Side-chain choices in a minibinder against KdpE

An arginine on a loop was the landmark of this site on KdpE, the bacterial KDP operon transcriptional regulatory protein. The starting design, an 87-residue minibinder, met that arginine with its first and third helices, while its first and second helices lay against a neighboring helical surface of the target. The structures and binding outcomes described here were all predicted by computer, and none was measured.

The target sequence was: MGSVCIEIVEGNPHLRSLLGWHLQQLEYRVHQAASIYQAREVFLSQQPTLVILDADLPDGDGIEFCRWLHRQQQPLILMLSARSNEADIVAGLKAGADDYLSKPFGMQEFLARVEALIRRQRTPTAPAYLDYGSLQIDLVQRRVRFQGEFIDLTPQEFSLLYVLAQAGGAALSRSELLRRAWPDAIDNPRTIDTHVLSLRKKVELDPRQPSLIQTIRNVGYRFNMESLKPTVPQSPAKLTKERISHQRSTVSTQRS

The starting binder was: MSQKQFMKDDAYWIIDELTMVWLIDNEERGFTDKDIKEFFKKAEKFLDYILKLLEKVVPVGESEEKMEKIIEKVVMERKEELEELLN

Folding the sequences together gives this model.
Amino acid sequence: MGSVCIEIVEGNPHLRSLLGWHLQQLEYRVHQAASIYQAREVFLSQQPTLVILDADLPDGDGIEFCRWLHRQQQPLILMLSARSNEADIVAGLKAGADDYLSKPFGMQEFLARVEALIRRQRTPTAPAYLDYGSLQIDLVQRRVRFQGEFIDLTPQEFSLLYVLAQAGGAALSRSELLRRAWPDAIDNPRTIDTHVLSLRKKVELDPRQPSLIQTIRNVGYRFNMESLKPTVPQSPAKLTKERISHQRSTVSTQRS
Amino acid sequence: MSQKQFMKDDAYWIIDELTMVWLIDNEERGFTDKDIKEFFKKAEKFLDYILKLLEKVVPVGESEEKMEKIIEKVVMERKEELEELLN
Repeated sequence: MGSVCIEIVEGNPHLRSLLGWHLQQLEYRVHQAASIYQAREVFLSQQPTLVILDADLPDGDGIEFCRWLHRQQQPLILMLSARSNEADIVAGLKAGADDYLSKPFGMQEFLARVEALIRRQRTPTAPAYLDYGSLQIDLVQRRVRFQGEFIDLTPQEFSLLYVLAQAGGAALSRSELLRRAWPDAIDNPRTIDTHVLSLRKKVELDPRQPSLIQTIRNVGYRFNMESLKPTVPQSPAKLTKERISHQRSTVSTQRS
Repeated sequence: MSQKQFMKDDAYWIIDELTMVWLIDNEERGFTDKDIKEFFKKAEKFLDYILKLLEKVVPVGESEEKMEKIIEKVVMERKEELEELLN
């Protein structure tokens, strides 16, 4: 695939340019932002693997932007800060940063931490491709394949499915789903129900009796990955496998 | 969470699922997204009705497990009333 994409969010133009130049020499694809406003737009358009984020930015608190980035679940986050006391470092890590680097720092130390983070991406906690056997979710292309056929999902439906799948079978409340799937939307929880209905009609064998996207009363909605996995006997007794081998027909793409 | 809020939240999950099934069963009527949102609003009015009944029949301090059984029974006994309201 192409080179790794890195975003630098740093208000100081000299430091920002210096970091960018060094990363480009290592053949990373680099995008720069001078503010939180720019950084959000760069992140949404470029979807970087790593965000290098200054805690002190001209238009707001870098720690709060770190929390926003962390809710996206895709990027690695390296925080830079002149705040070197233990409480500030802990606050950055609790906000979701994967590493923290105090100013002043050496360029070789900076590059080594970047490389270490990128190296760990080989076993990502938020993979770009989820494979559950009969269902595959491609985050990069935002495409879903079910039993060999591509399913057309709206952007909202895709985000909902991905968030549910990433929760690994945990039930998520409507409020948690809103926060994770549409962090900047101004919707009430009922918007989730509309999208769950639409998603079930596309990915359930029988949407009247959903087996994949289940309601857990008084808790939330969950993704039941066990319904998608092939049955593998764990005992020496050979069992006749029940095969889940039908395709769901998907209605045309809807505008969001 | 108060007992009233627990009953409201739990009943809403059941009513919401019944509403989704009704919408699937009636999808040939060509509902728009606006229509679907309005049907969920009607389901919310039904929830208000159910909650008033539950407040009369559920003892104060009842366990969550027993409340869930009572809530399910009360809602399911009135499934056709919900469907008439949605209709």

Each trial made one edit to the baseline, meaning the best design up to that point.

Trial 1. We begin with W13T, in the binder's first helix, which ranked about level with the baseline. Trp13 had spread across the target's Arg174, Thr215, Arg217, Asn218, Gly220 and Tyr221, whereas threonine reached only Thr215 and Arg217. The broad coverage of the ring apparently brought little net benefit, but with nothing gained, the edit was set aside.

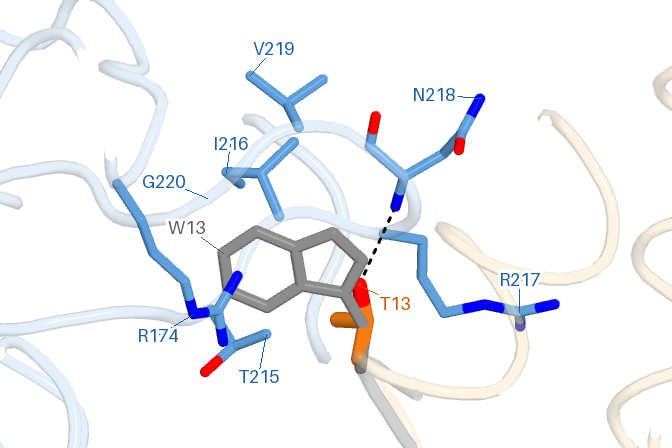
W13T is shown near target Arg174, Thr215, Arg217 and Asn218, with the old side chain in gray, the new one in orange and target residues in blue. The close-ups each come from a single predicted structure, whose polar contacts are dashed; the text follows the consensus of the predictions, so the two can differ.

Trial 2. D25Y, farther along the same helix, ranked far lower. Asp25 had formed a salt bridge with Arg208 on a target loop, and tyrosine merely rested against that arginine. Losing the charge pair was the likely cost, and new packing between binder Glu68 and target Arg217 did not make up for it.

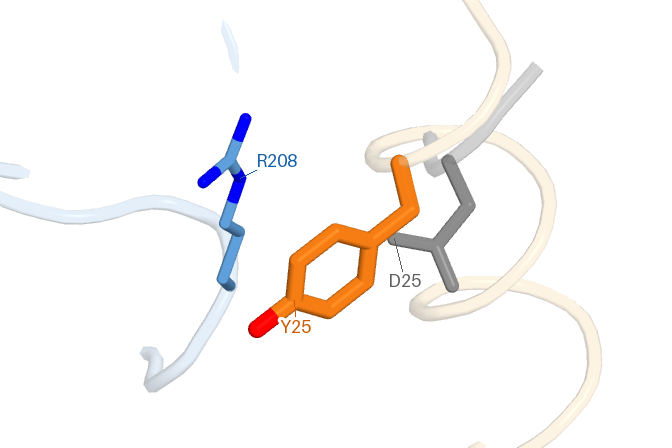
D25Y is shown beside target Arg208.

Trial 3. With D10H, also in the first helix, the design ranked lower. Asp10 had paired with target Arg217 and touched Asn218. Histidine touched both and hydrogen-bonded to Asn218, but the salt bridge disappeared, as did a backbone hydrogen bond between binder Glu68 and Arg217. A negative charge seemed worth more here than the added contacts.

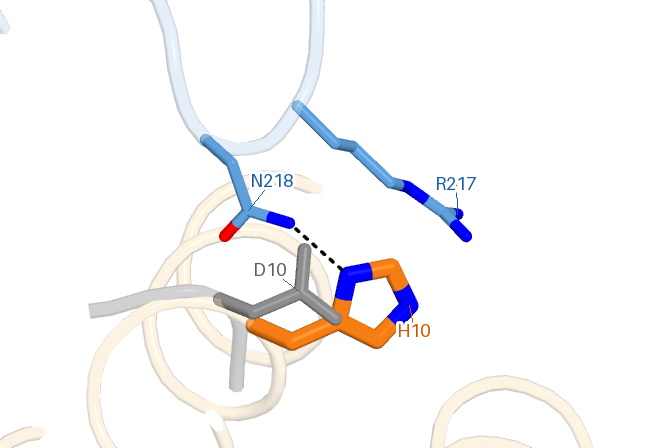
D10H is shown with target Arg217 and Asn218.

Trial 4. D16T ranked higher and became the baseline. In the middle of the first helix, Asp16 had made a salt bridge with target Arg174, but it also sat close to the negative charge of target Asp193. Threonine gave up the bridge and packed against Asp193. Relief from repulsion probably outweighed the lost attraction.

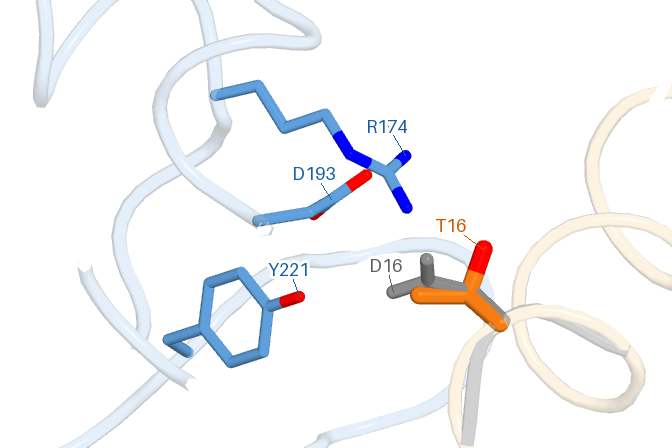
D16T is shown near target Arg174, Asp193 and Tyr221, with the old binder laid onto the new pose.

Trial 5. M20N, one turn along, ranked far lower. Met20 had lain across Asp193, Val196 and Leu197 on a target helix, and asparagine kept only Leu197. Binder Val21 also lost touch with target Arg208, and binder Ile24 with target Lys201. A short, polar amide was presumably a poor match for this largely nonpolar patch.

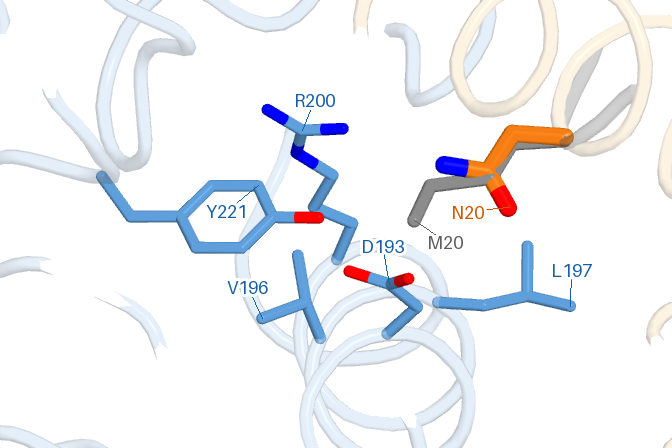
M20N is shown against target Asp193, Val196 and Leu197.

Trial 6. In the third helix, E68Q left the ranking essentially unchanged and was not kept. Glutamine preserved the backbone hydrogen bond to target Arg217 and added packing there, while binder Asp10 lost the hydrogen bonds it had been making to target Asn218. The charge at position 68 appeared dispensable.

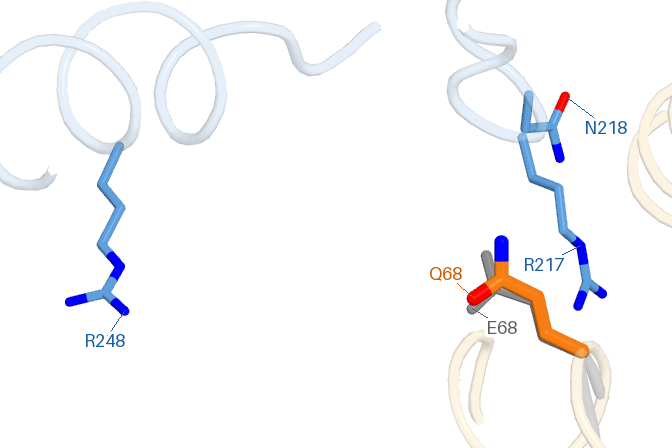
E68Q is shown with target Arg217, Asn218 and Arg248.

Trial 7. D25L ranked lower than the baseline. Leucine lay against target Arg208 where aspartate had made a salt bridge, and binder Ile24 lost contact with target Lys201. The drop was smaller than with tyrosine, but both results suggested that packing against this arginine could not replace pairing with its charge.

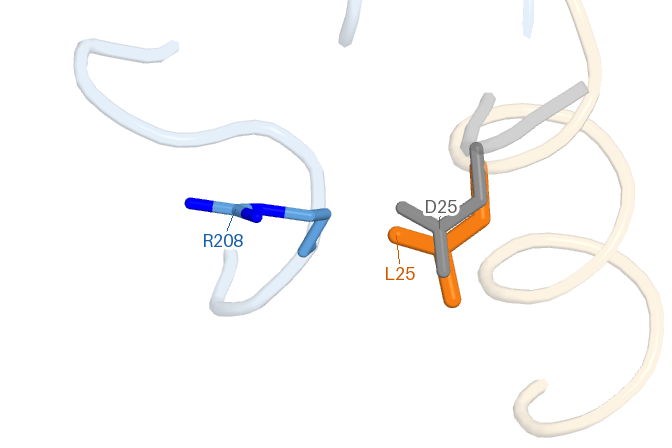
D25L is shown next to target Arg208.

Trial 8. E64Y, in the third helix, made no real difference to the ranking. Neither glutamate nor tyrosine held a lasting contact with the target, which probably explained why so large a change in chemistry mattered so little. Glu64 stayed.

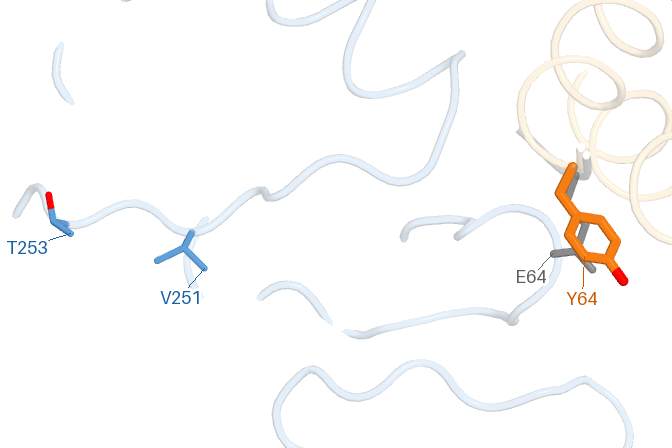
E64Y is shown with target Val251 and Thr253.

Trial 9. W13D ranked higher and was carried forward alongside D16T. Aspartate gave up much of the ring's coverage but still touched target Thr215 and Arg217, and it formed a salt bridge with Arg174 and a hydrogen bond to the backbone of Asn218. Elsewhere, binder Asp10 and Glu68 gained packing against Arg217 and binder Ile36 reached target Leu197, although Asp10 lost a backbone hydrogen bond to Asn218. Since the similarly small threonine had changed little, the new polar interactions were a likelier cause than size alone.

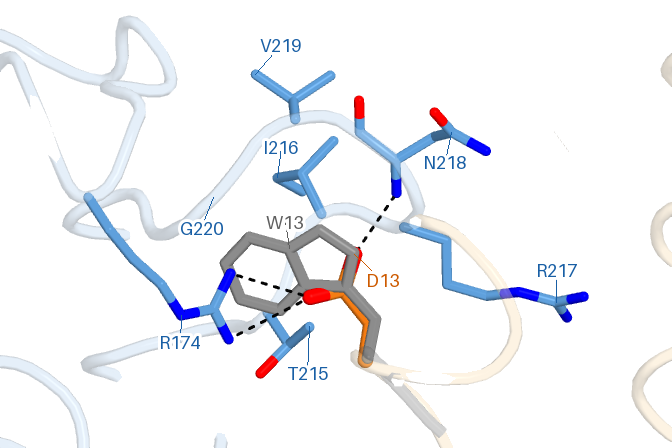
W13D is shown among target Arg174, Thr215, Arg217 and Asn218.

Trial 10. The M20W variant ranked far lower. Tryptophan kept methionine's contacts with target Val196 and Leu197, lost Asp193, and reached Arg200 and Tyr221, while binder Ile36 and Phe40 picked up target Thr194. The added contacts did not explain the fall, though the rigid ring may have been too bulky to sit comfortably.

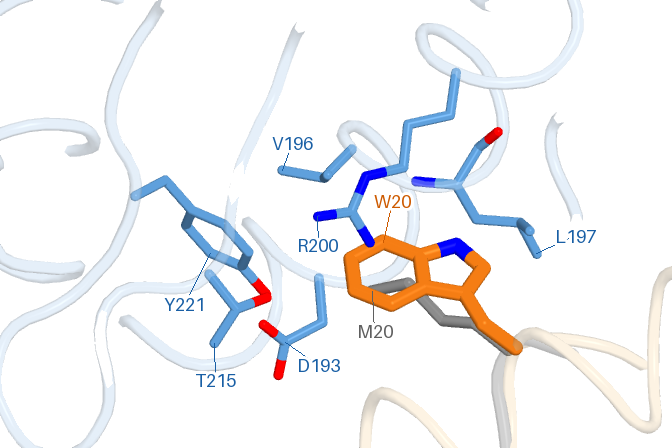
M20W is shown with target Asp193, Val196, Leu197, Arg200 and Tyr221.

Trial 11. I14V, in the first helix, ranked about the same, so the baseline stood. Valine leaned on target Arg217 just as isoleucine had, suggesting that this contact did not need the extra carbon.

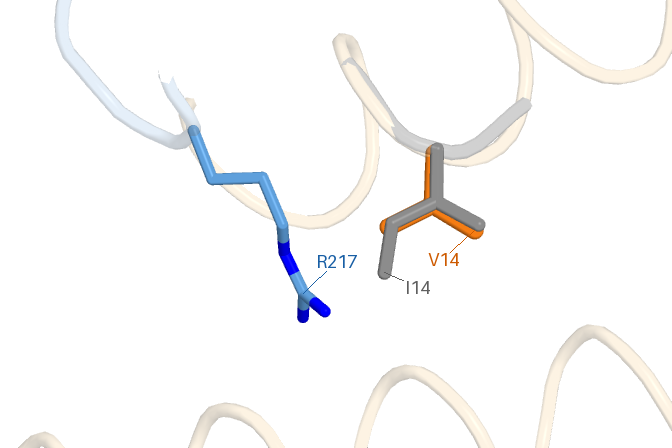
I14V is shown beside target Arg217.

Trial 12. T16R ranked lower. Where threonine had simply touched target Asp193, arginine made a salt bridge with it, but also brought a positive charge up against target Arg174. Binder Tyr12 lost its packing against Arg174 and its hydrogen bond to Asp193. This mirrored the case of Asp16: between opposite charges on the target, a side chain of either sign seemed to meet repulsion.

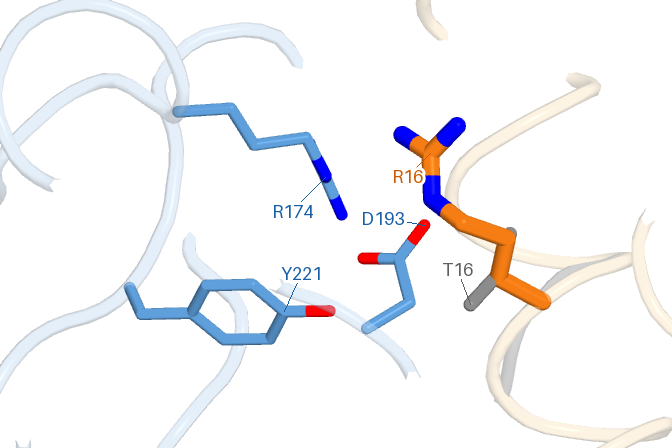
T16R is shown near target Arg174, Asp193 and Tyr221.

Trial 13. M20L ranked roughly even with the baseline and was not adopted. The pose shifted, and of methionine's target partners leucine retained only Leu197. Binder Glu17, Ile24 and Ile36 lost their packing against target Thr215, Lys201 and Leu197, respectively. Asparagine had kept the same partner and fared far worse, so nonpolar character at a moderate size probably mattered more than the exact contacts.

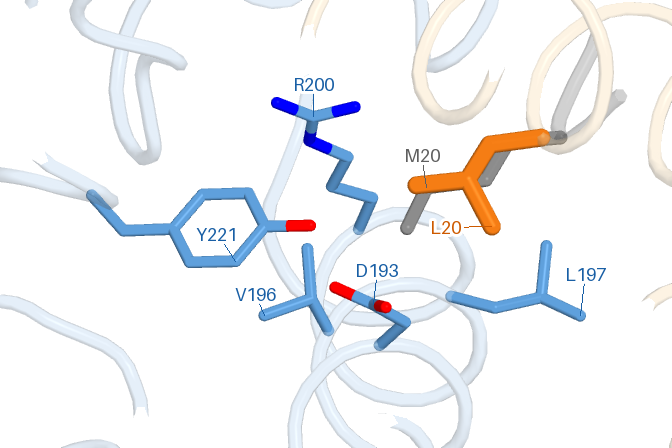
M20L is shown against target Asp193, Val196 and Leu197.

Trial 14. In the second helix, E44D ranked higher and joined the baseline. Both acids formed a salt bridge with target Arg190, and the only other change was that binder Ile24 lost touch with target Lys201. The shorter side chain may have held the bridge with less loss of flexibility, but the contacts themselves did not explain the gain.

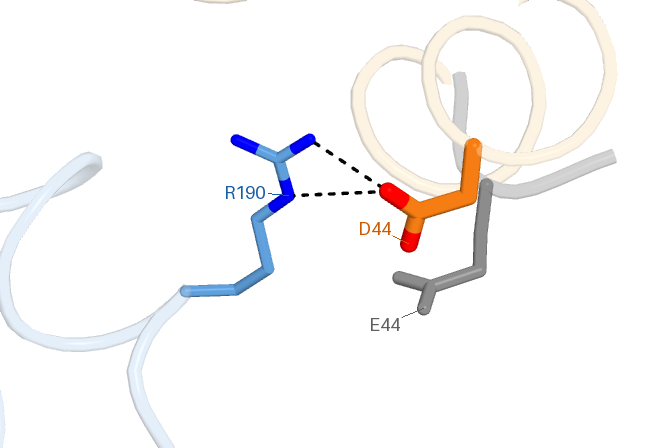
E44D is shown with target Arg190.

Trial 15. After E68S, the ranking stayed about where it was, and Glu68 remained. Serine lost the packing against target Arg217 but kept the backbone hydrogen bond. As with glutamine, this fit an interaction that depended little on the side chain.

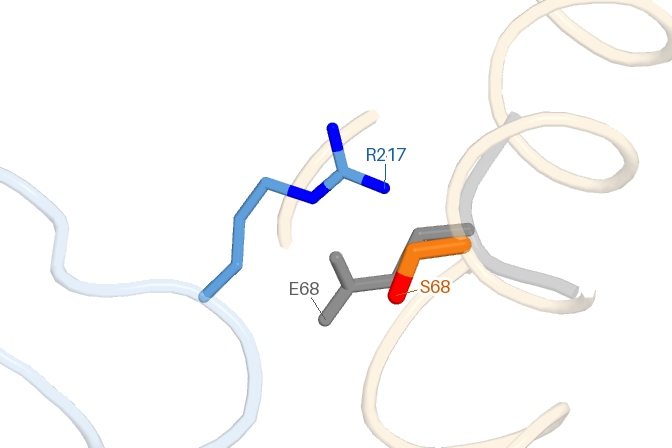
E68S is shown next to target Arg217.

Trial 16. D9N, in the first helix, ranked on a par with the baseline. Asp9 had only grazed target Asn218, and asparagine settled against it. The fuller contact brought no clear advantage, so the edit was left out.

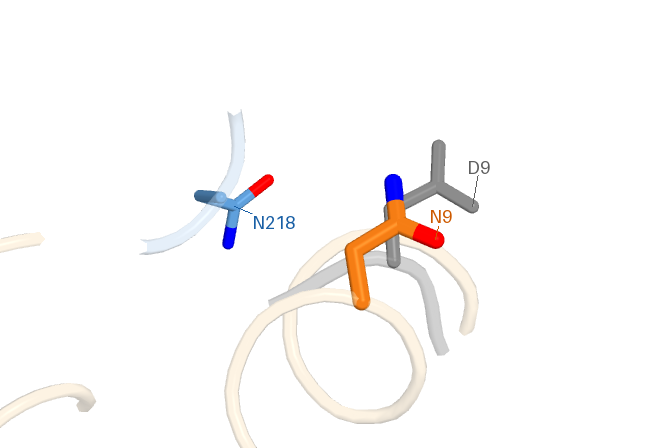
D9N is shown beside target Asn218.

The best design overall carried W13D+D16T+E44D. It ranked far higher than the start, and its interface was predicted with confidence.

Its sequence was: MSQKQFMKDDAYDIITELTMVWLIDNEERGFTDKDIKEFFKKADKFLDYILKLLEKVVPVGESEEKMEKIIEKVVMERKEELEELLN

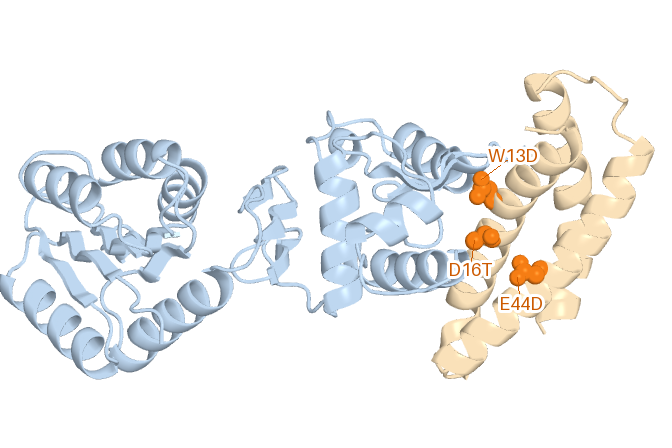
The whole final complex is shown with the target in pale blue, the binder in pale orange and the side chains that differ from the start as orange spheres.

So what did this target want from a binder? The predictions favored acidic side chains facing its arginines. Binder Asp10 against target Arg217, Asp13 against Arg174 and Asp25 against Arg208 each outranked the alternatives tried, and at position 44 aspartate was preferred to glutamate opposite Arg190. Binder Glu17, Glu27 and Glu72 made further salt bridges with target Arg200, Lys201 and Arg217, respectively, though no edit tested them.

Between these charge pairs, the predictions favored a small, neutral threonine at binder position 16 and a medium-sized nonpolar residue, methionine or leucine, at position 20. Binder Tyr12, Val21, Leu23, Ile24, Ile36 and Phe40 supplied much of the surrounding packing, also untested, while positions 9, 14, 64 and 68 tolerated the edits tried. For predicted binding, the things to avoid were trading the salt bridges at positions 10 and 25 for packing, placing either charge at position 16, and putting a short polar group or a bulky ring at position 20.